# Mutating a minibinder against a GIY-YIG domain protein

The target is a GIY-YIG domain-containing protein from Bacteroidota, possibly a single domain of a longer chain. Its binding site spans helices, strands and loops, mixing aromatic side chains with charged and polar ones.

Target sequence: MRDICCYILWSDMLMKFYTGACQFSLKDRIEKHNNGFYRGQHFSKQANDWRLFLKIEAIDYSHTIRIEQKVKSMKSSINIRNLKKYPELVENLKDSTRN

Starting binder, 79 residues: SSAGMSREEVEREFRENVAALEAAFRSGDLEGIEDADDAMNMIIAELADRGTPDDVAFVEELRKLHRRLMLRVLAEQQQ

The two are predicted to dock like this:
């Protein structure tokens, strides 16, 4: 089963959100983040406690990328937390990025 | 005091991921496209978290380049 979604992760260790796009397996994506797959010598902090904060389902990979870009433009953790608190904001986000 | 990337290291790592993205796209490697996208996102996020004045313009430059690359992927998948 394929996951076509924009995903937002949270790490208590880093006190940070991460936003990504997925068209294959969300579980595998999260495992890659937690297993240090993207680890390089230039990353000063690594987390192994990334957990799903919000999954935003999309109609195709292009839609996931447009959602991802919009979420990243929010730039504030308050705006990201509001997406989970107010589901109508998620629906508006999905609708405004459909094409 | 956390370790940070030099400008040259950021540019090298970013270029490597651009090449990886293009190779994954040409070969139809869906997971490789996602890997490269995530890797570029993490590079930009690390640089943005440092927040120095010199980094601000460079972060915006990388964001623009990343957006252009992903828009190209979107355009070619619309066939």
């Amino acid at each position: 089963m394929r996951d076509i979604c924009c995903y937002i992760l949270w790490s208590d260790m880093l006190m940070k959100f991460y936003t990504g796009a997925c068209q294959f397996s969300l579980k595998d994506r999260i495992e890659k983040h937690n297993n240090g797959f993207y680890r390089g010598q230039h990353f000063s902090k690594q987390a192994n406690d990334w957990r799903l904060f919000l999954k935003i389902e999309a109609i195709d990979y292009s839609h996931t990328i447009r959602i991802e870009q919009k979420v990243k433009s929010m730039k504030s953790s308050i705006n990201i937390r509001n997406l989970k608190k107010y589901p109508e904001l998620v629906e508006n986000l999905k609708d405004s990025t459909r094409n | 005091s956390s370790a940070g990337m030099s400008r040259e290291e950021v540019e090298r790592e970013f270029r490597e991921n651009v090449a990886a993205l293009e190779a994954a796209f040409r070969s139809g490697d869906l997971e490789g496209i996602e890997d490269a996208d995530d890797a570029m996102n993490m590079i930009i996020a690390e640089l943005a978290d440092r927040g120095t004045p010199d980094d601000v313009a460079f972060v915006e430059e990388l964001r623009k380049l990343h957006r252009r690359l992903m828009l190209r992927v979107l355009a070619e998948q619309q066939q």

Every structure and binding outcome here is computed from a model, not measured. Each design mutates the template, meaning the best binder so far. Mutations always belong to the binder, and target residues are marked as such.

## 1. E31I + M42P

In the binder's second helix, E31 forms a salt bridge with target K32, and M42 rests against target Y18, Y38 and F43. What do isoleucine and proline do here?

Prediction: Computed binding goes down, and the template stays. No reliable bound structure emerges. Proline probably disrupts the helix, though losing the salt bridge may also matter.

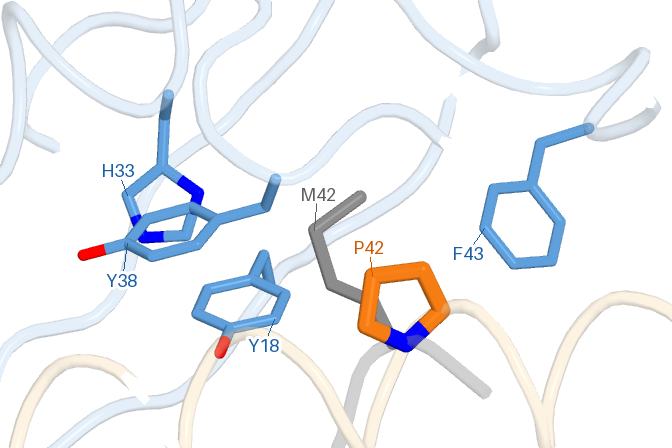
M42P, with the old side chain in gray, the new one in orange, and target Y18, H33, Y38 and F43 in blue. In every panel, a dashed line is a polar contact in that particular model; the text goes by what most predictions agree on, which may be fewer bonds.

## 2. E13L + I43L

E13, in the first helix, touches target H42, while I43, in the second, grazes target H42 and F43. What if both become leucine?

Prediction: The pair is predicted to improve binding and gives the new template. L13 meets target Q41, and both L43 and binder M5 settle against target F43. Better nonpolar packing around that ring may explain the gain, but neither mutation is tested alone.

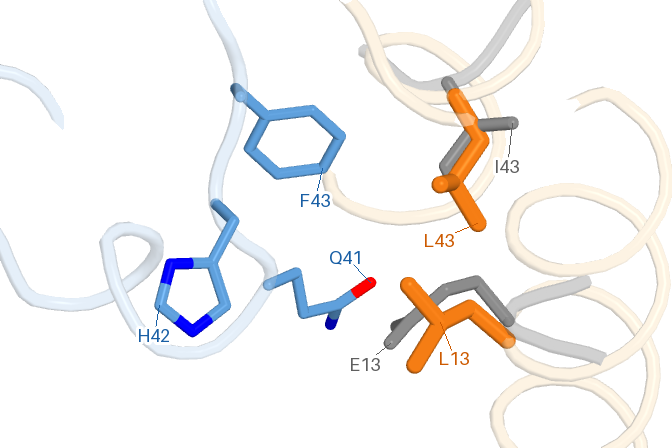
I43L and E13L beside target Q41, H42 and F43.

## 3. M5F + L30F + E31F + E34Q

Loop residue M5 touches target F43. In the second helix, L30 touches target Q23, and E31 contacts target F24 and K32. E34 pairs with target R29 and hydrogen bonds to the target backbone at Q23 and F24. How do three phenylalanines and a glutamine fare?

Prediction: A large predicted loss, with no dependable placement of the binder. Added bulk, the removal of acids facing positive target residues, or both could be responsible.

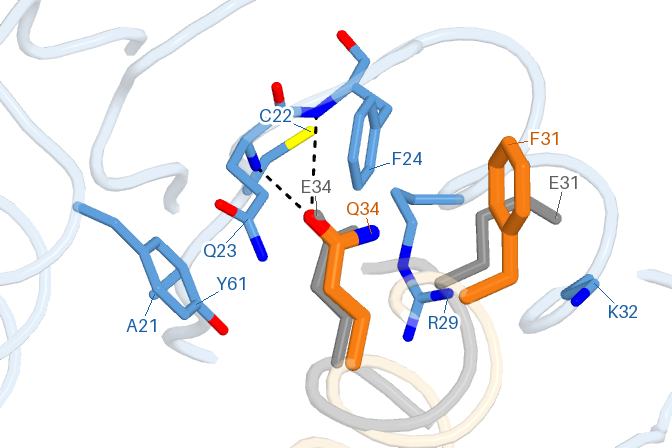
E34Q and E31F near target Q23, F24, R29 and K32.

## 4. L13I + D35K

L13 touches target Q41. D35, in the second helix, forms salt bridges with target R29 and K32. What follows from reshaping the first and reversing the charge of the second?

Prediction: Computed binding drops sharply, and the model cannot settle on a complex. Repulsion between the lysine and those positive target residues is plausible, although L13I may contribute.

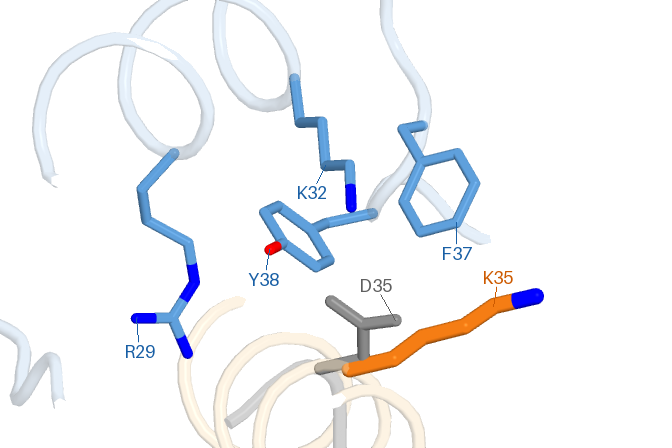
D35K with target R29, K32, F37 and Y38.

## 5. N41W

N41, midway along the second helix, lies against target Y18 and hydrogen bonds to target E68 and K72. How does tryptophan compare?

Prediction: It is inferior by the score. W41 still touches target Y18 and bonds to target E68, but only leans on target K72. Binder M42 also loses contact with target Y38. This spot seems to suit a compact amide that both donates and accepts hydrogen bonds.

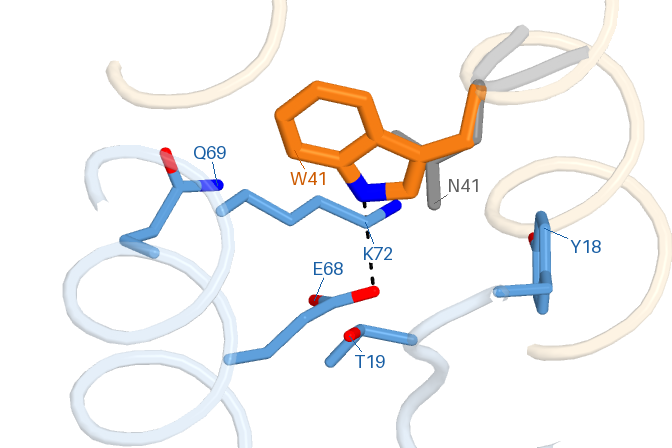
N41W among target Y18, E68 and K72.

## 6. L13S + E34D

L13 sits against target Q41, and E34 reaches target R29 and the backbone of target Q23 and F24. What happens when both side chains shrink?

Prediction: The predicted effect is strongly negative, leaving no trustworthy bound structure. Aspartate may hold its charge in an unsuitable position, or serine may weaken packing around the first helix.

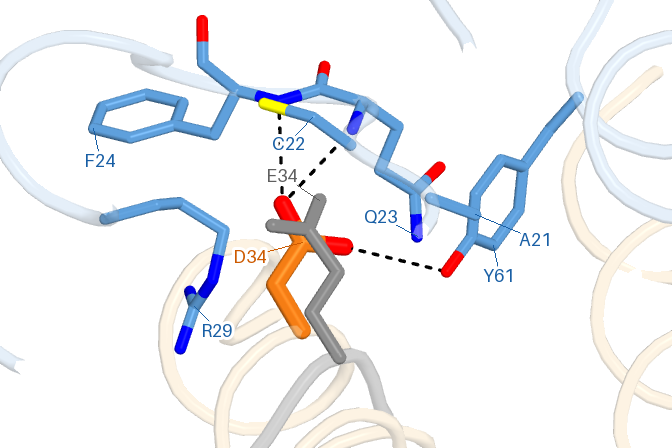
E34D near target Q23, F24, R29 and Y61.

## 7. I33E + D38E

In the second helix, I33 touches target Y61. D38 pairs with target R29 and hydrogen bonds to target Y7, Y18, H33 and Y38. What does glutamate do at both positions?

Prediction: The pair is predicted to impair binding greatly. The complex is too uncertain for contacts to explain why, and either mutation could be responsible.

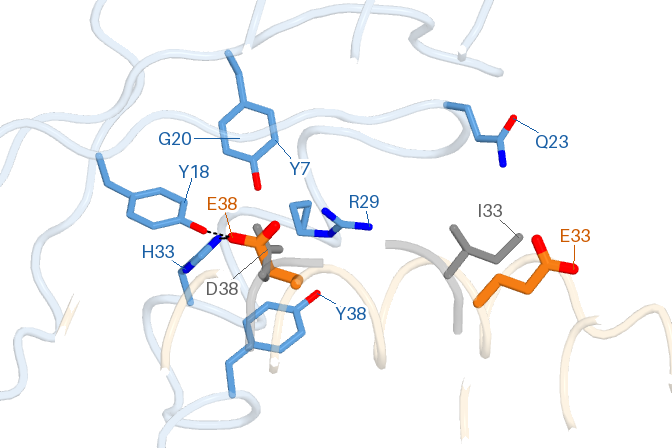
D38E and I33E with target Y7, Y18, Q23, R29, H33 and Y38.

## 8. R67Y

R67, in the third helix, rests against target Q69. What does a tyrosine change?

Prediction: Computed binding goes up substantially, and this becomes the template. Y67 keeps the contact with target Q69 and adds target I65, which binder L74 stops touching. The ring probably covers this hydrophobic side chain better than a flexible, charged arginine can.

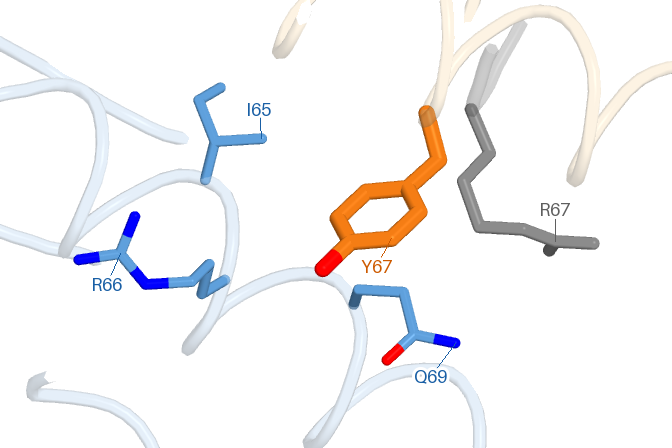
R67Y beside target I65, R66 and Q69.

## 9. I33E + Y67R

I33 lies against target Y61, and Y67 against target I65 and Q69. What if both become charged?

Prediction: This design is far inferior by the score. E33 hydrogen bonds to target Q23 in place of its earlier packing, and R67 only brushes target Q69. Undoing the tyrosine likely accounts for much of the loss, leaving the share of I33E unclear.

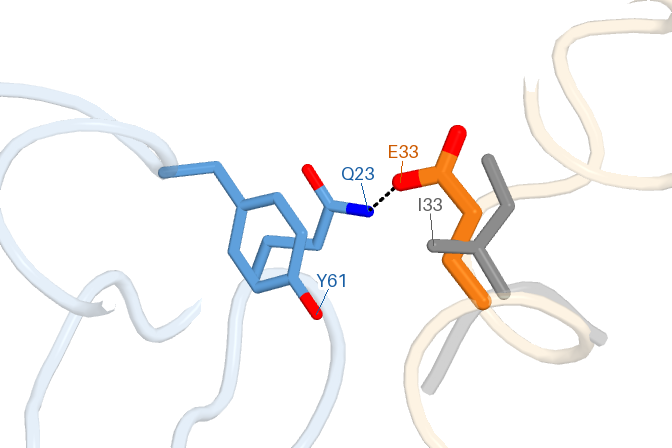
I33E with target Q23 and Y61.

## 10. D37Y + M70L

D37, in the second helix, sits near another negative charge, target E68. M70, in the third, touches target Y61 and I65. How do tyrosine and leucine perform?

Prediction: They bring a large predicted loss. Y37 hydrogen bonds to target E68, and both new residues touch target I65. However, binder positions 33 and 70 lose target Y61, which may outweigh any relief from repulsion.

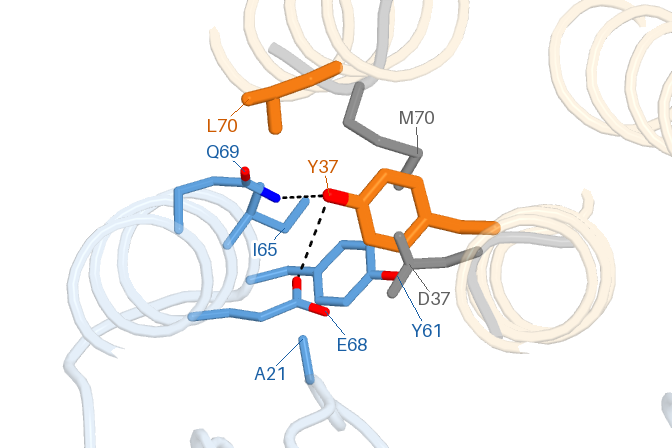
D37Y and M70L near target Y61, I65 and E68.

## 11. D38E + A45D + V56A + V73I

D38 bonds to target Y7, Y18, R29, H33 and Y38. A45, in the second helix, and V56 and V73, in the third, make no lasting target contact. What comes of changing all four?

Prediction: The predicted effect is positive, and all four enter the template. E38 keeps hydrogen bonds to target Y7 and Y18 and reaches the backbone of target A21, though its salt bridge to target R29 gives way to packing. D45 forms a salt bridge with target K72. Either new interaction could explain the gain. D38E, also present in design 7, is evidently tolerated in this combination.

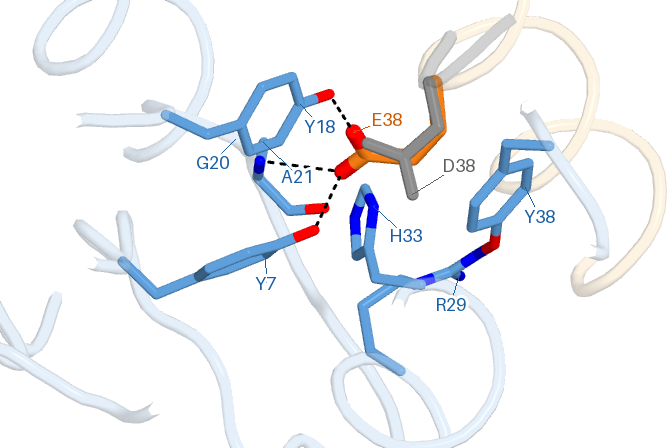
D38E among target Y7, Y18, A21, R29 and Y38.

## 12. A20I + E34S + D37E + M42A

A20, in the first helix, has no regular target partner. E34 bonds to target Q23, F24 and R29, D37 lies near target E68, and M42 touches target Y18, Y38 and F43. How does this set compare?

Prediction: Computed binding is about level, so the template stays. S34 hydrogen bonds to target R29, E37 to target Y61, and the backbone of A42 to target Y18. Binder E38 gains a salt bridge to target R29 as positions 34 and 35 lose theirs, so gains may offset losses.

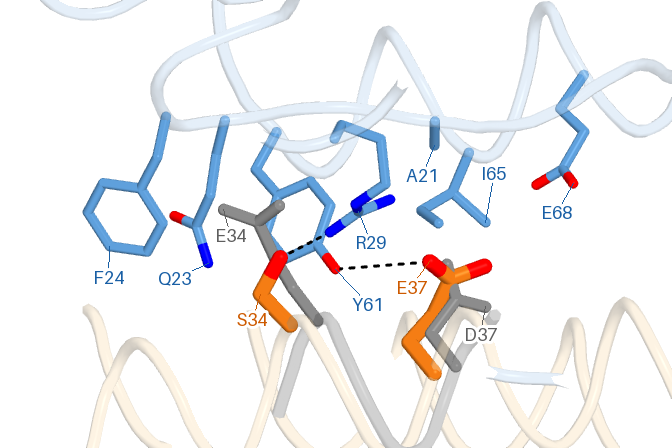
E34S and D37E with target F24, R29, Y61, I65 and E68.

## 13. G51A

G51 sits in a binder loop without consistent target contact. Does adding a methyl group matter?

Prediction: The predicted effect is neutral, and the mutation is not kept. A51 finds no partner either, which probably explains the result, although binder D49 loses its packing against target K16.

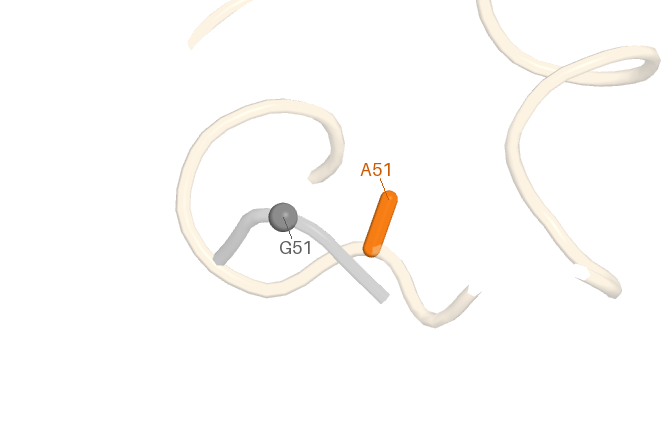
G51A, with no target residue close enough to draw.

## 14. R50G

R50, at the end of the second helix, has no steady partner on the target. What does removing its side chain do?

Prediction: Computed binding hardly moves, and the template stands. G50 does not engage the target either. Binder D49 again loses its packing against target K16, suggesting that this packing contributes little.

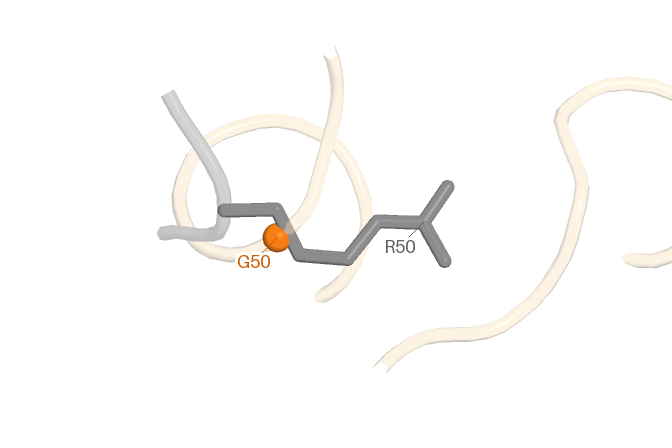
R50G, with no target residue within drawing range.

## 15. D37R + E38V + R63K + L74M

D37 lies near target E68, and E38 bonds to target Y7, Y18 and A21. In the third helix, R63 is near target K72, and L74 touches target Y61 and S62. What is the effect of replacing them together?

Prediction: The set is predicted to impair binding. R37 gains a salt bridge with target E68, K63 sits near positively charged target K75, and M74 touches target S62 and I65. V38 touches only target Y38, and binder D45 loses its bridge to target K72. The missing polar interactions are a likely cause.

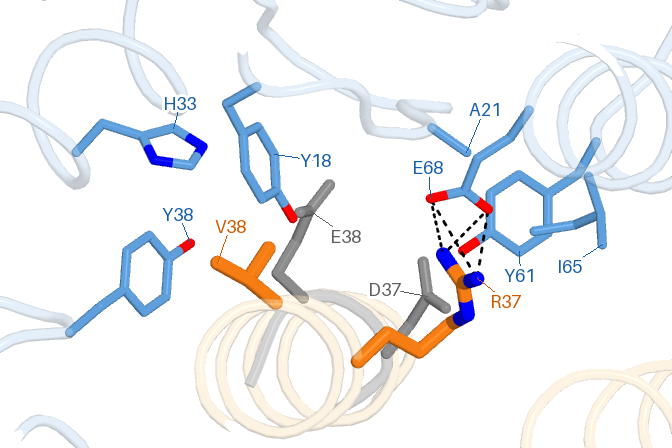
E38V and D37R near target Y18, A21, Y38, I65 and E68.

## 16. S2E + G51A

Neither S2 nor G51, both in binder loops, consistently touches the target. What happens with glutamate and alanine?

Prediction: The design is about equal by the score and is not adopted. E2 just grazes target S44, and A51 has no partner. Binder E34 loses its hydrogen bonds to the target backbone at no evident net cost.

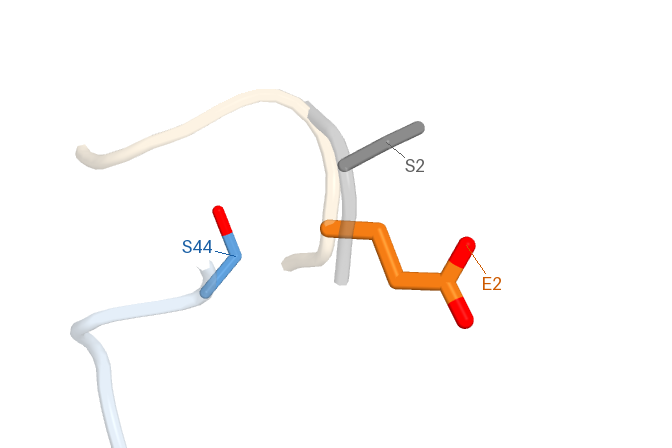
S2E beside target S44.

## The overall best design

Design 11 is the best, with predicted binding far above the start and a confidently modelled interface. It carries E13L + D38E + I43L + A45D + V56A + R67Y + V73I.

Final sequence: SSAGMSREEVERLFRENVAALEAAFRSGDLEGIEDADEAMNMLIDELADRGTPDDAAFVEELRKLHYRLMLRILAEQQQ

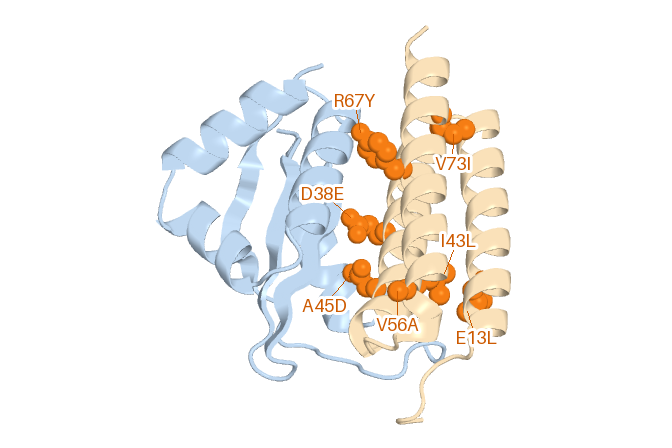
The final complex, with the target in pale blue, the binder in pale orange and the side chains that differ from the start as orange spheres.

## What this target wants from a binder

The predictions favor an acidic second helix. Binder E34 and D35 pair with target R29, D35 also with target K32, and D45 with target K72. Position 38 suits an acid that hydrogen bonds to target Y7 and Y18, and position 41 a compact amide between target E68 and K72. There is some latitude, since serine at 34 and alanine at 42 are tolerated alongside other mutations.

Around this polar center, the models favor nonpolar packing: binder M42 and L43 against target F43, and binder M70 against target Y61 and I65. Tyrosine at 67, covering target I65, is the one predicted gain traced to a single mutation.

The predictions disfavor tryptophan at 41. With less certainty, because these mutations come in combinations, they also argue against proline in the second helix, lysine at 35, glutamate at 33, valine at 38, phenylalanines at 30 and 31, glutamine or aspartate at 34, and tyrosine or arginine at 37.